Designing a minibinder for a CATRA-associated small protein

How does a small protein grip a surface crowded with charge? The target, a CATRA-Associated Small Protein domain-containing protein from Nonomuraea, presents helices and a long loop rich in arginine, with aspartates and leucines scattered among them. Charged groups are comfortable in water, so a binder that covers them has to make up for the water it displaces.

The target sequence is: MDRARAVTILRAISGYQLSEGRWARVDRALRALEEAARSGDQRAAALAVRDLDLVGPVRLRNRHGDPPRRPIPEETRERLNRLVVEFEEREPAEDG

The starting binder, with 94 residues and four helices, is: SETLAELIYREYERGGGYIDIDDIDYAAFSYKEANGITKIEEMSASFIKNAVKAVLRRDAEESDDEDVEFDEEDAELDAEEAYNRFIYLWRLTQ

Computed backbone of the complex, before any changes:
């Protein structure tokens, strides 16, 4: 249902530079999305994608300079990549 | 048992002493779910705004930097933006 949107969000996140706290939020949401996909729970999947949207790009206010930011951690990247493959595999090219 | 302000403050600490609208919204969803809130009206703009102001006032009061002051207008803008996004995301997942 929201697989195409989820893949779009996941691919965008793989290139983000985020704080450690934001990466922890991402990893928790990815774990929830894995569990929802395994159980077929569409509502839980939508909530996990919502949480991934909450690491979205734009800051309107900058108080005291930029917090330390880093690229996606290895463990998080592996989990993200696994989900992208899974969602694209279950939504095969037009041959299916 | 945890107030919305306490949850926002936790995200503030996790973020290394910075807070933004995403942290506010994440805390708001955590609060809503922990308290079984299912009616959007119970998560009002004023409820969220008051929690944000409490956190930012606490942050300014705890700062040793004389240049750091609580700016109510900035707090209200952040809270309003966070509220609008919170409602949008809530409706998206219904």
């Amino acid at each position: 249902m929201d697989r195409a949107r989820a893949v779009t969000i996941l691919r965008a996140i793989s290139g983000y530079q985020l704080s450690e706290g934001r990466w922890a939020r991402v990893d928790r949401a990815l774990r929830a999305l894995e569990e929802a996909a395994r159980s077929g729970d569409q509502r839980a999947a939508a909530l996990a994608v919502r949480d991934l949207d909450l690491v979205g790009p734009v800051r309107l206010r900058n108080r005291h300079g930029d917090p330390p930011r880093r690229p996606i951690p290895e463990e998080t990247r592996e989990r993200l990549n696994r989900l992208v493959v899974e969602f694209e595999e279950r939504e095969p090219a037009e041959d299916g | 048992s945890e107030t919305l302000a306490e949850l926002i403050y936790r995200e503030y600490e996790r973020g290394g002493g910075y807070i933004d609208i995403d942290d506010i919204d994440y805390a708001a969803f955590s609060y809503k779910e922990a308290n079984g809130i299912t009616k959007i009206e119970e998560m009002s703009a004023s409820f969220i705004k008051n929690a944000v102001k409490a956190v930012l006032r606490r942050d300014a009061e705890e700062s040793d930097d004389e240049d750091v002051e609580f700016d109510e207008e900035d707090a209200e803008l952040d809270a309003e933006e966070a509220y609008n996004r919170f409602i949008y995301l809530w409706r998206l997942t219904q």

All structures here are computed, so every effect on binding is a prediction and none is a measurement.

What happens if the binder takes L56Q in helix 3 and E81I in helix 4? Predicted affinity decreases relative to the start. Binder L56 only grazes target R63, while binder E81 rests against target L60. With both replaced, the candidate has no reliable placement on the target, so its new contacts are unknown. Isoleucine might seem a natural neighbour for leucine, but the paired change cannot tell us how it would do alone.

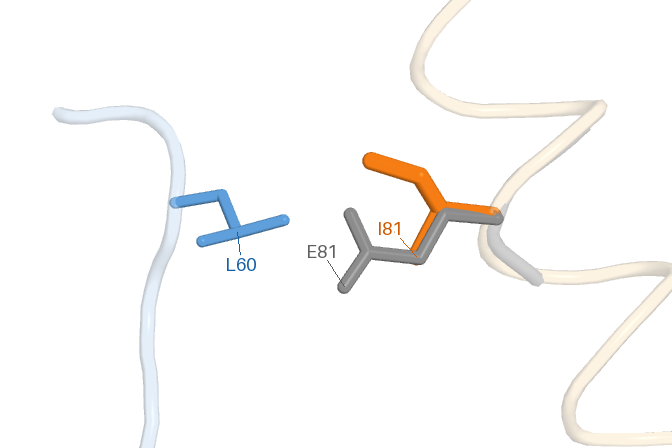
Binder mutation E81I beside target L60, with the old side chain in gray, the new one in orange and the target in blue. Throughout, dashed lines are the polar contacts of just the one model drawn; the text follows the consensus of the predictions, so the two can differ.

How about F29E in helix 2, together with D74Q in helix 4? This pair lowers predicted affinity and leaves the binding arrangement uncertain. In the starting binder, the ring of F29 lies against target R50 and L54, whereas D74 hardly reaches target R61. Glutamate could pair with an arginine, but it makes a poor cover for a leucine. Losing the ring is a plausible cause, though the mutations are not tested apart.

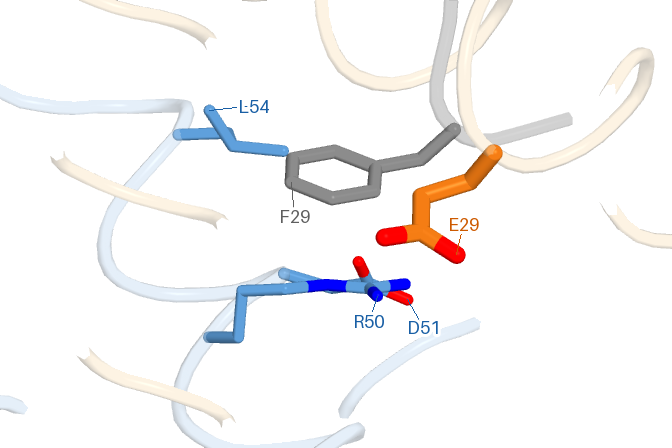
F29E overlaid on the earlier pose, near target R50, D51 and L54.

What does Y26E, in helix 2, do on its own? It decreases predicted affinity. Binder Y26 lies across target R25 and D51 and forms a hydrogen bond to target R28. The candidate cannot be positioned with confidence, but we can infer that glutamate lacks the broad face that tyrosine offers these neighbours.

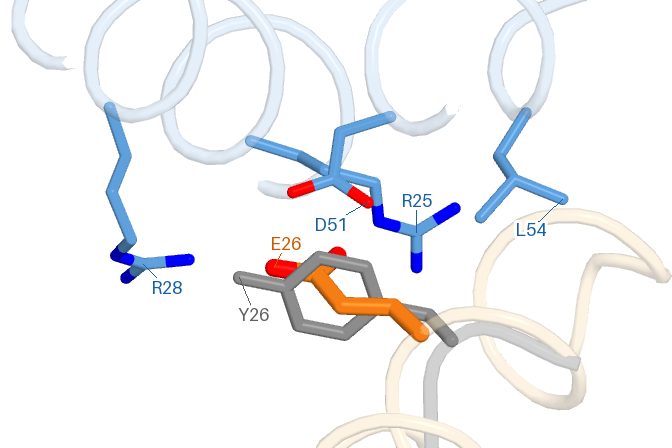
Y26E overlaid on the earlier pose, among target R25, R28, D51 and L54.

Suppose Y18V, in the loop after helix 1, is combined with D23W in helix 2: which way does the prediction move? Toward lower affinity. Binder Y18 originally leans on target P67, and binder D23 forms salt bridges with target R22 and R25. Valine removes a ring suited to proline, and tryptophan removes a charge suited to arginine. Either loss could matter, and no dependable complex emerges to distinguish them.

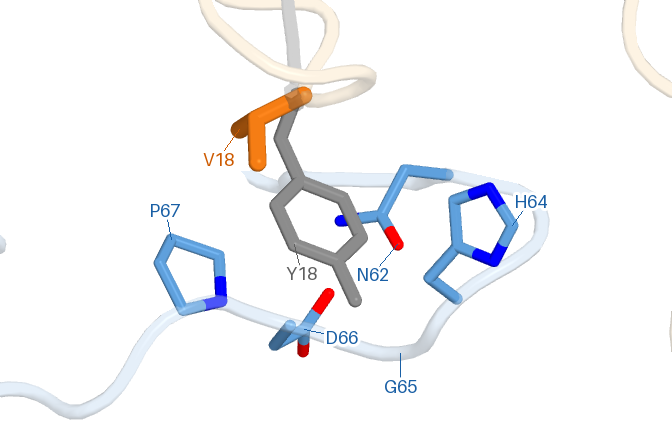
Y18V with target N62, H64, G65, D66 and P67.

What follows from L89M, an exchange of one nonpolar side chain for another in helix 4? Predicted affinity falls. Binder L89 sits against target L54, and with methionine in its place the modelled arrangement is unsettled. Perhaps the branched, less flexible leucine fits this spot in a way that oiliness alone cannot reproduce.

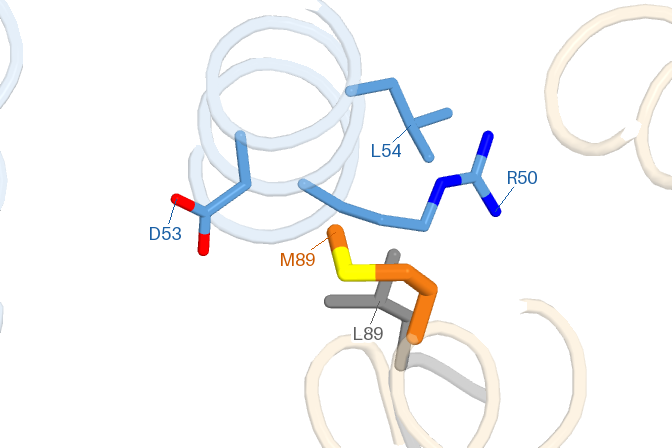
L89M overlaid on the earlier pose, beside target R50, D53 and L54.

And if E33R reverses a charge in helix 2? The result is a decrease in predicted affinity. Binder E33 forms a salt bridge with target R50. No trustworthy contacts are available for the new arginine, but turning an attraction into a likely repulsion is a reasonable explanation.

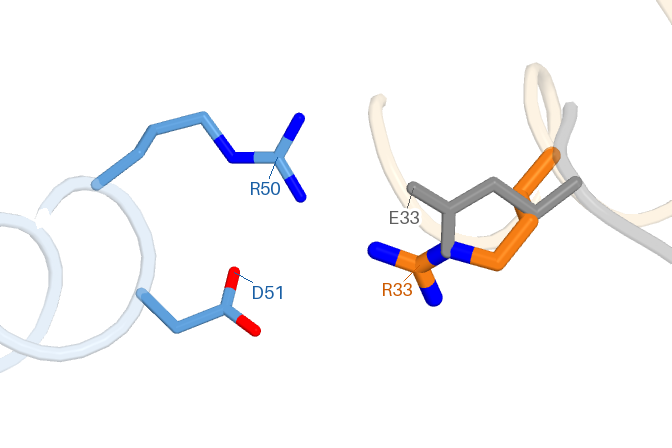
E33R near target R50 and D51.

Where does R85L, in helix 4, take the design? Predicted affinity goes down. Binder R85 donates a hydrogen bond to the backbone of target D53, which a leucine side chain cannot do, and the candidate finds no convincing seat. Even on an arginine-rich target, a binder arginine can apparently be useful when its own partner is an oxygen.

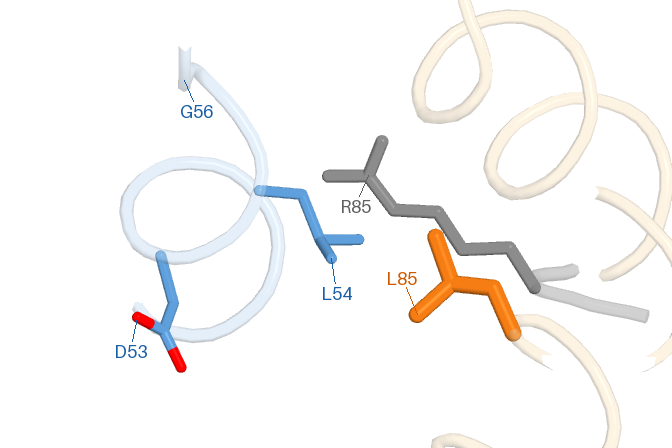
R85L with target D53, L54 and G56.

What would you expect from D22I and F29W, both in helix 2? Together they decrease predicted affinity. Binder D22 touches target R22 and L54 and forms a salt bridge with that arginine, while binder F29 covers target R50 and L54. Isoleucine gives up a polar group, and tryptophan may be too bulky for the space. With the candidate's placement in doubt, neither can be singled out.

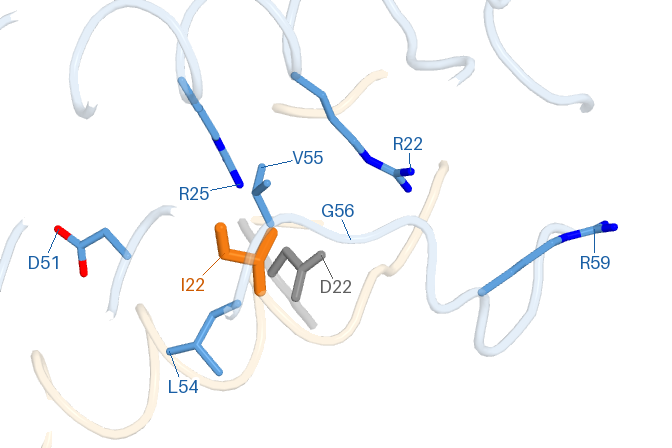
D22I with target residues including R22, L54, G56 and R59.

How does the binder respond to Y26F in helix 2 with D74K in helix 4? Its predicted affinity drops, and its position on the target becomes unclear. Phenylalanine keeps the ring that meets target R25 and D51 but lacks the hydroxyl for hydrogen bonding to target R28. Lysine brings a positive charge to a position that brushes target R61. The loss could come from either, so it does not establish that the hydroxyl is needed.

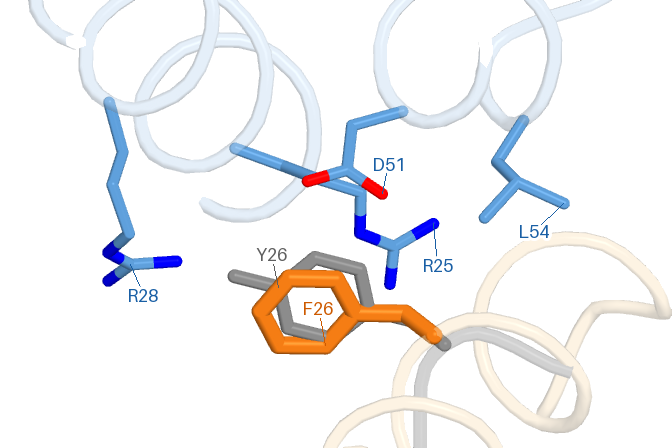
Y26F overlaid on the earlier pose, among target R25, R28, D51 and L54.

What about R85H, which puts a polar ring in helix 4? Here predicted affinity decreases, so the start remains the best design so far. Histidine can donate a hydrogen bond, but it is shorter than the arginine that reaches the backbone of target D53. Its contacts cannot be read reliably, yet this result and that of R85L suggest that the position favors a long, positively charged donor.

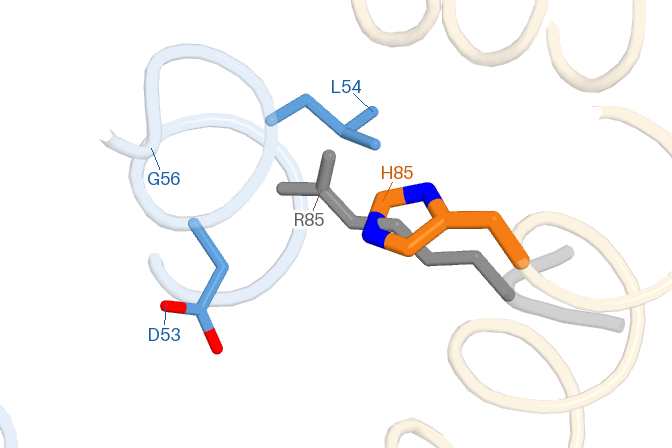
R85H overlaid on the earlier pose, beside target D53, L54 and G56.

What comes of D25V in helix 2? Predicted affinity increases. Binder D25 scarcely meets target L54, whereas valine nestles against it. A small nonpolar side chain probably suits this leucine better than a carboxylate that prefers to stay in water. Elsewhere, binder R85 gains a salt bridge with target D53. This candidate becomes the best design so far, and D25V is carried forward.

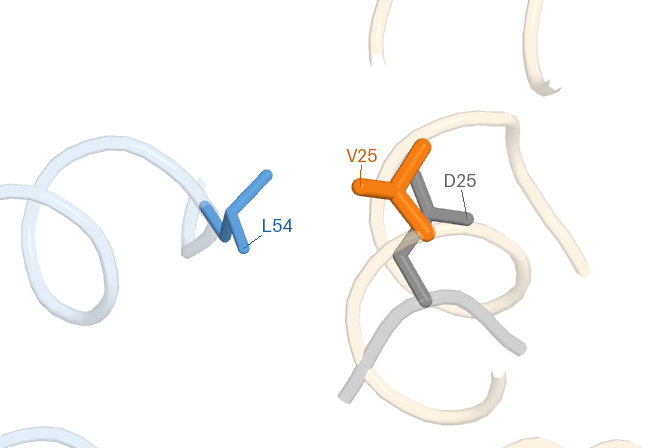
D25V beside target L54.

On that background, what do G15N in helix 1 and D22N in helix 2 bring? A large increase in predicted affinity, and both are kept. Binder G15 skims target P67, and N15 makes only glancing contact with target S19, R22 and P67. Binder D22 by now simply rests on target L54, without its earlier salt bridge. N22 retains that contact and adds a hydrogen bond to the backbone of target G56.

Unlike a charged aspartate, asparagine has a side chain that can donate to a backbone carbonyl, which may help seat the target's loop. Along that loop, binder D20 gains contact with target P57, and binder D78 gains a hydrogen bond to the backbone of target R61. Still, the credit belongs to the two mutations jointly.

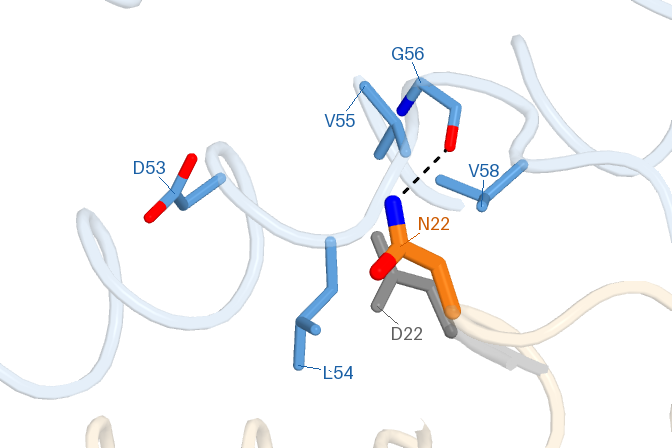
D22N with target D53, L54, V55, G56 and V58.

What is the effect of S30R in helix 2? Predicted affinity stays about the same. Neither serine nor arginine holds a lasting contact with the target, which fits the lack of change. The best design so far keeps S30.

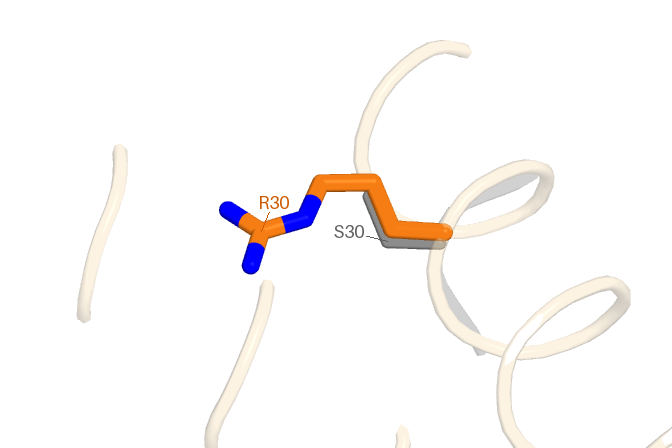
S30R, with no target residue near enough to be drawn.

How does a candidate fare with Y18E in the first loop and Y26N in helix 2? Predicted affinity decreases sharply. In the best design so far, binder Y18 lies on target P67, and binder Y26 spans target R25, D51 and L54. Without these rings, no credible bound arrangement appears. Smaller polar side chains probably cannot replace their flat surfaces, in line with Y26E, although each mutation's share is unknown.

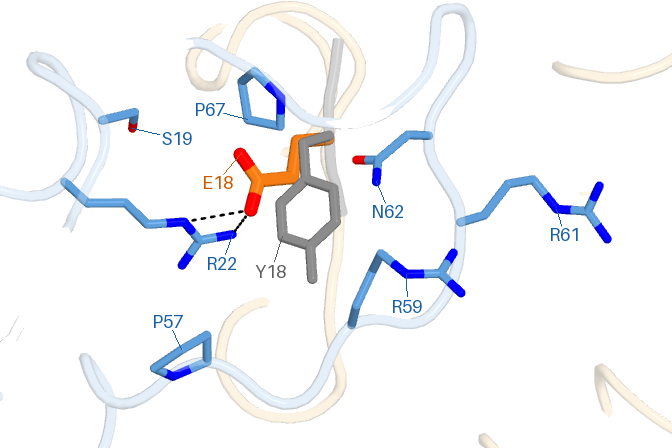
Y18E with target residues including S19, R22, R59 and P67.

What happens when D59I is made in helix 3? Predicted affinity rises, and the mutation is retained. Binder D59 forms a salt bridge with target R63, while isoleucine settles against target H64 instead. Target N62 also gains contact with binder L56, a hydrogen bond from the backbone of binder D71, and a hydrogen bond between its own backbone and binder D78. Binder D20 loses its contact with target P57. A closer fit along this stretch of loop appears to outweigh the lost charge pair.

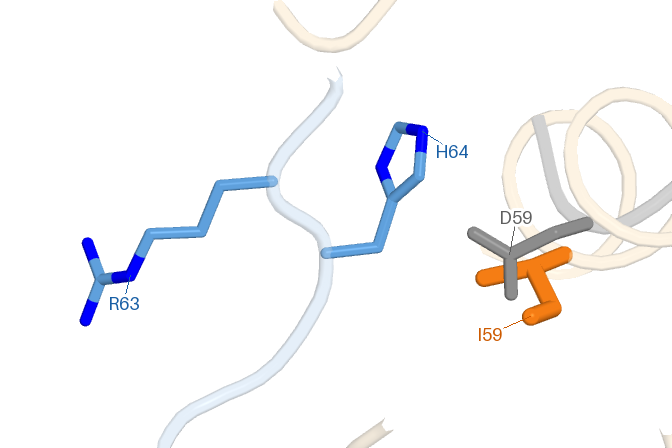
D59I beside target R63 and H64.

What do you make of S30K in helix 2, paired with E69Q in the loop before helix 4? The pair increases predicted affinity and joins the best design so far. Where binder S30 has no stable partner, K30 forms a salt bridge with target D51, despite lying near the positive charge of target R50. Binder E69 lightly brushes target N62 and H64, and Q69 brushes only N62. The salt bridge is a tempting explanation, but S30R suggests that positive charge alone is not enough, and E69Q may contribute too.

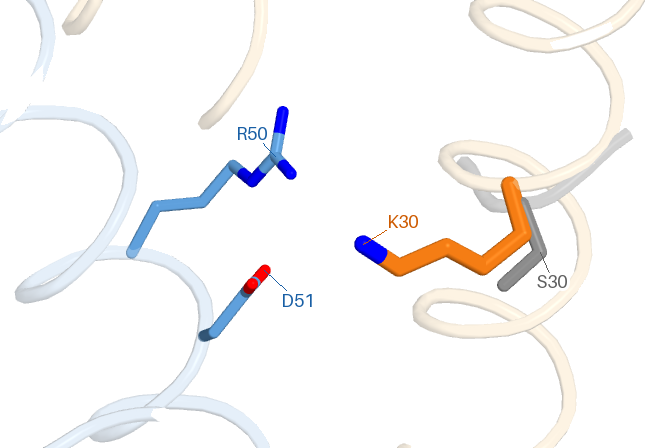
S30K near target R50 and D51.

Where do E11Y in helix 1 and N22D in helix 2 lead? To a large decrease in predicted affinity, so neither is kept. Binder E11 forms a salt bridge with target R25, which tyrosine only grazes. At binder position 22, aspartate still touches target L54 but lacks the hydrogen bond to the backbone of target G56. Binder N15 also loses a hydrogen bond to target S19, while binder I19 gains contact with target H64. The result fits a preference for asparagine at 22, though once again that position does not change alone.

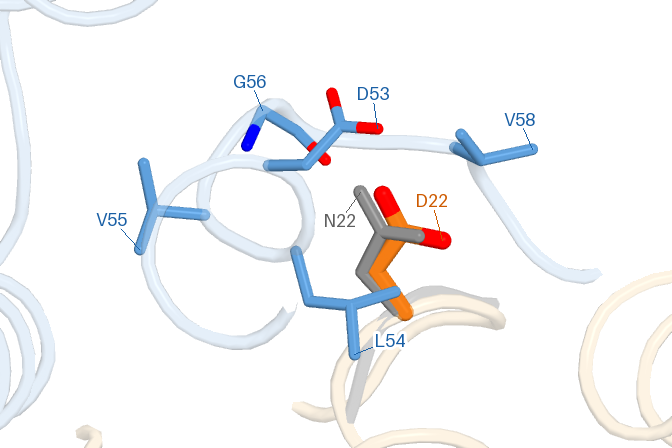
N22D with target D53, L54, V55, G56 and V58.

The best design overall carries G15N, D22N, D25V, S30K, D59I and E69Q. Its predicted affinity is far higher than that of the start, and its interface is modelled with confidence.

Its sequence is: SETLAELIYREYERNGGYIDINDIVYAAFKYKEANGITKIEEMSASFIKNAVKAVLRRIAEESDDEDVQFDEEDAELDAEEAYNRFIYLWRLTQ

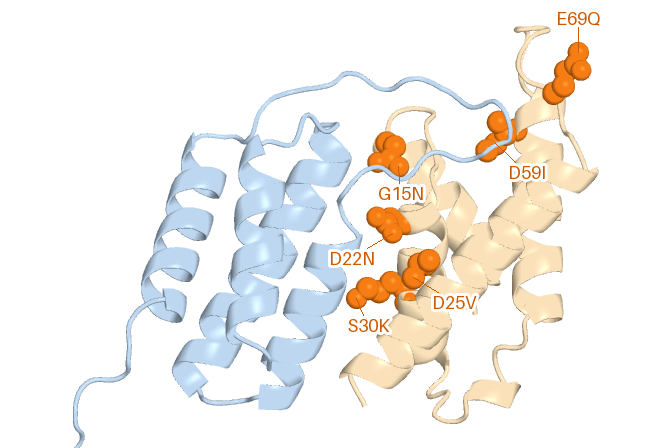
The whole final complex, with the target in pale blue, the binder in pale orange and the side chains that differ from the start as orange spheres.

So what does this target want from a binder? The predictions favor a snug, largely nonpolar cover for target L54, built from a small valine at binder position 25, aromatic rings at 26 and 29, and leucine at 89. Around it they favor charges matched to particular partners: binder E11, D20 and D23 facing the target's R22 and R25 patch, binder E33 facing target R50, and the long binder R85 reaching target D53. Binder K30 opposite target D51 may help as well.

Along the target's long loop, the predictions favor close packing and hydrogen bonds to the backbone. Binder Y18 lies over target G65 to P67, and an isoleucine at binder position 59 is preferred to an acid, although its contact with target H64 is not evident in the final model. Binder N22 offers an amide to target G56, binder D20 and I21 hold the backbone of target V58, and the acidic binder D78 and E81 engage target R61.

The changes to avoid, by these predictions, are trading the interface rings for smaller or charged side chains, reversing the charge of binder E33, shortening binder R85, swapping binder L89 for methionine, and leaving an acid beside target L54 where it has no positive partner.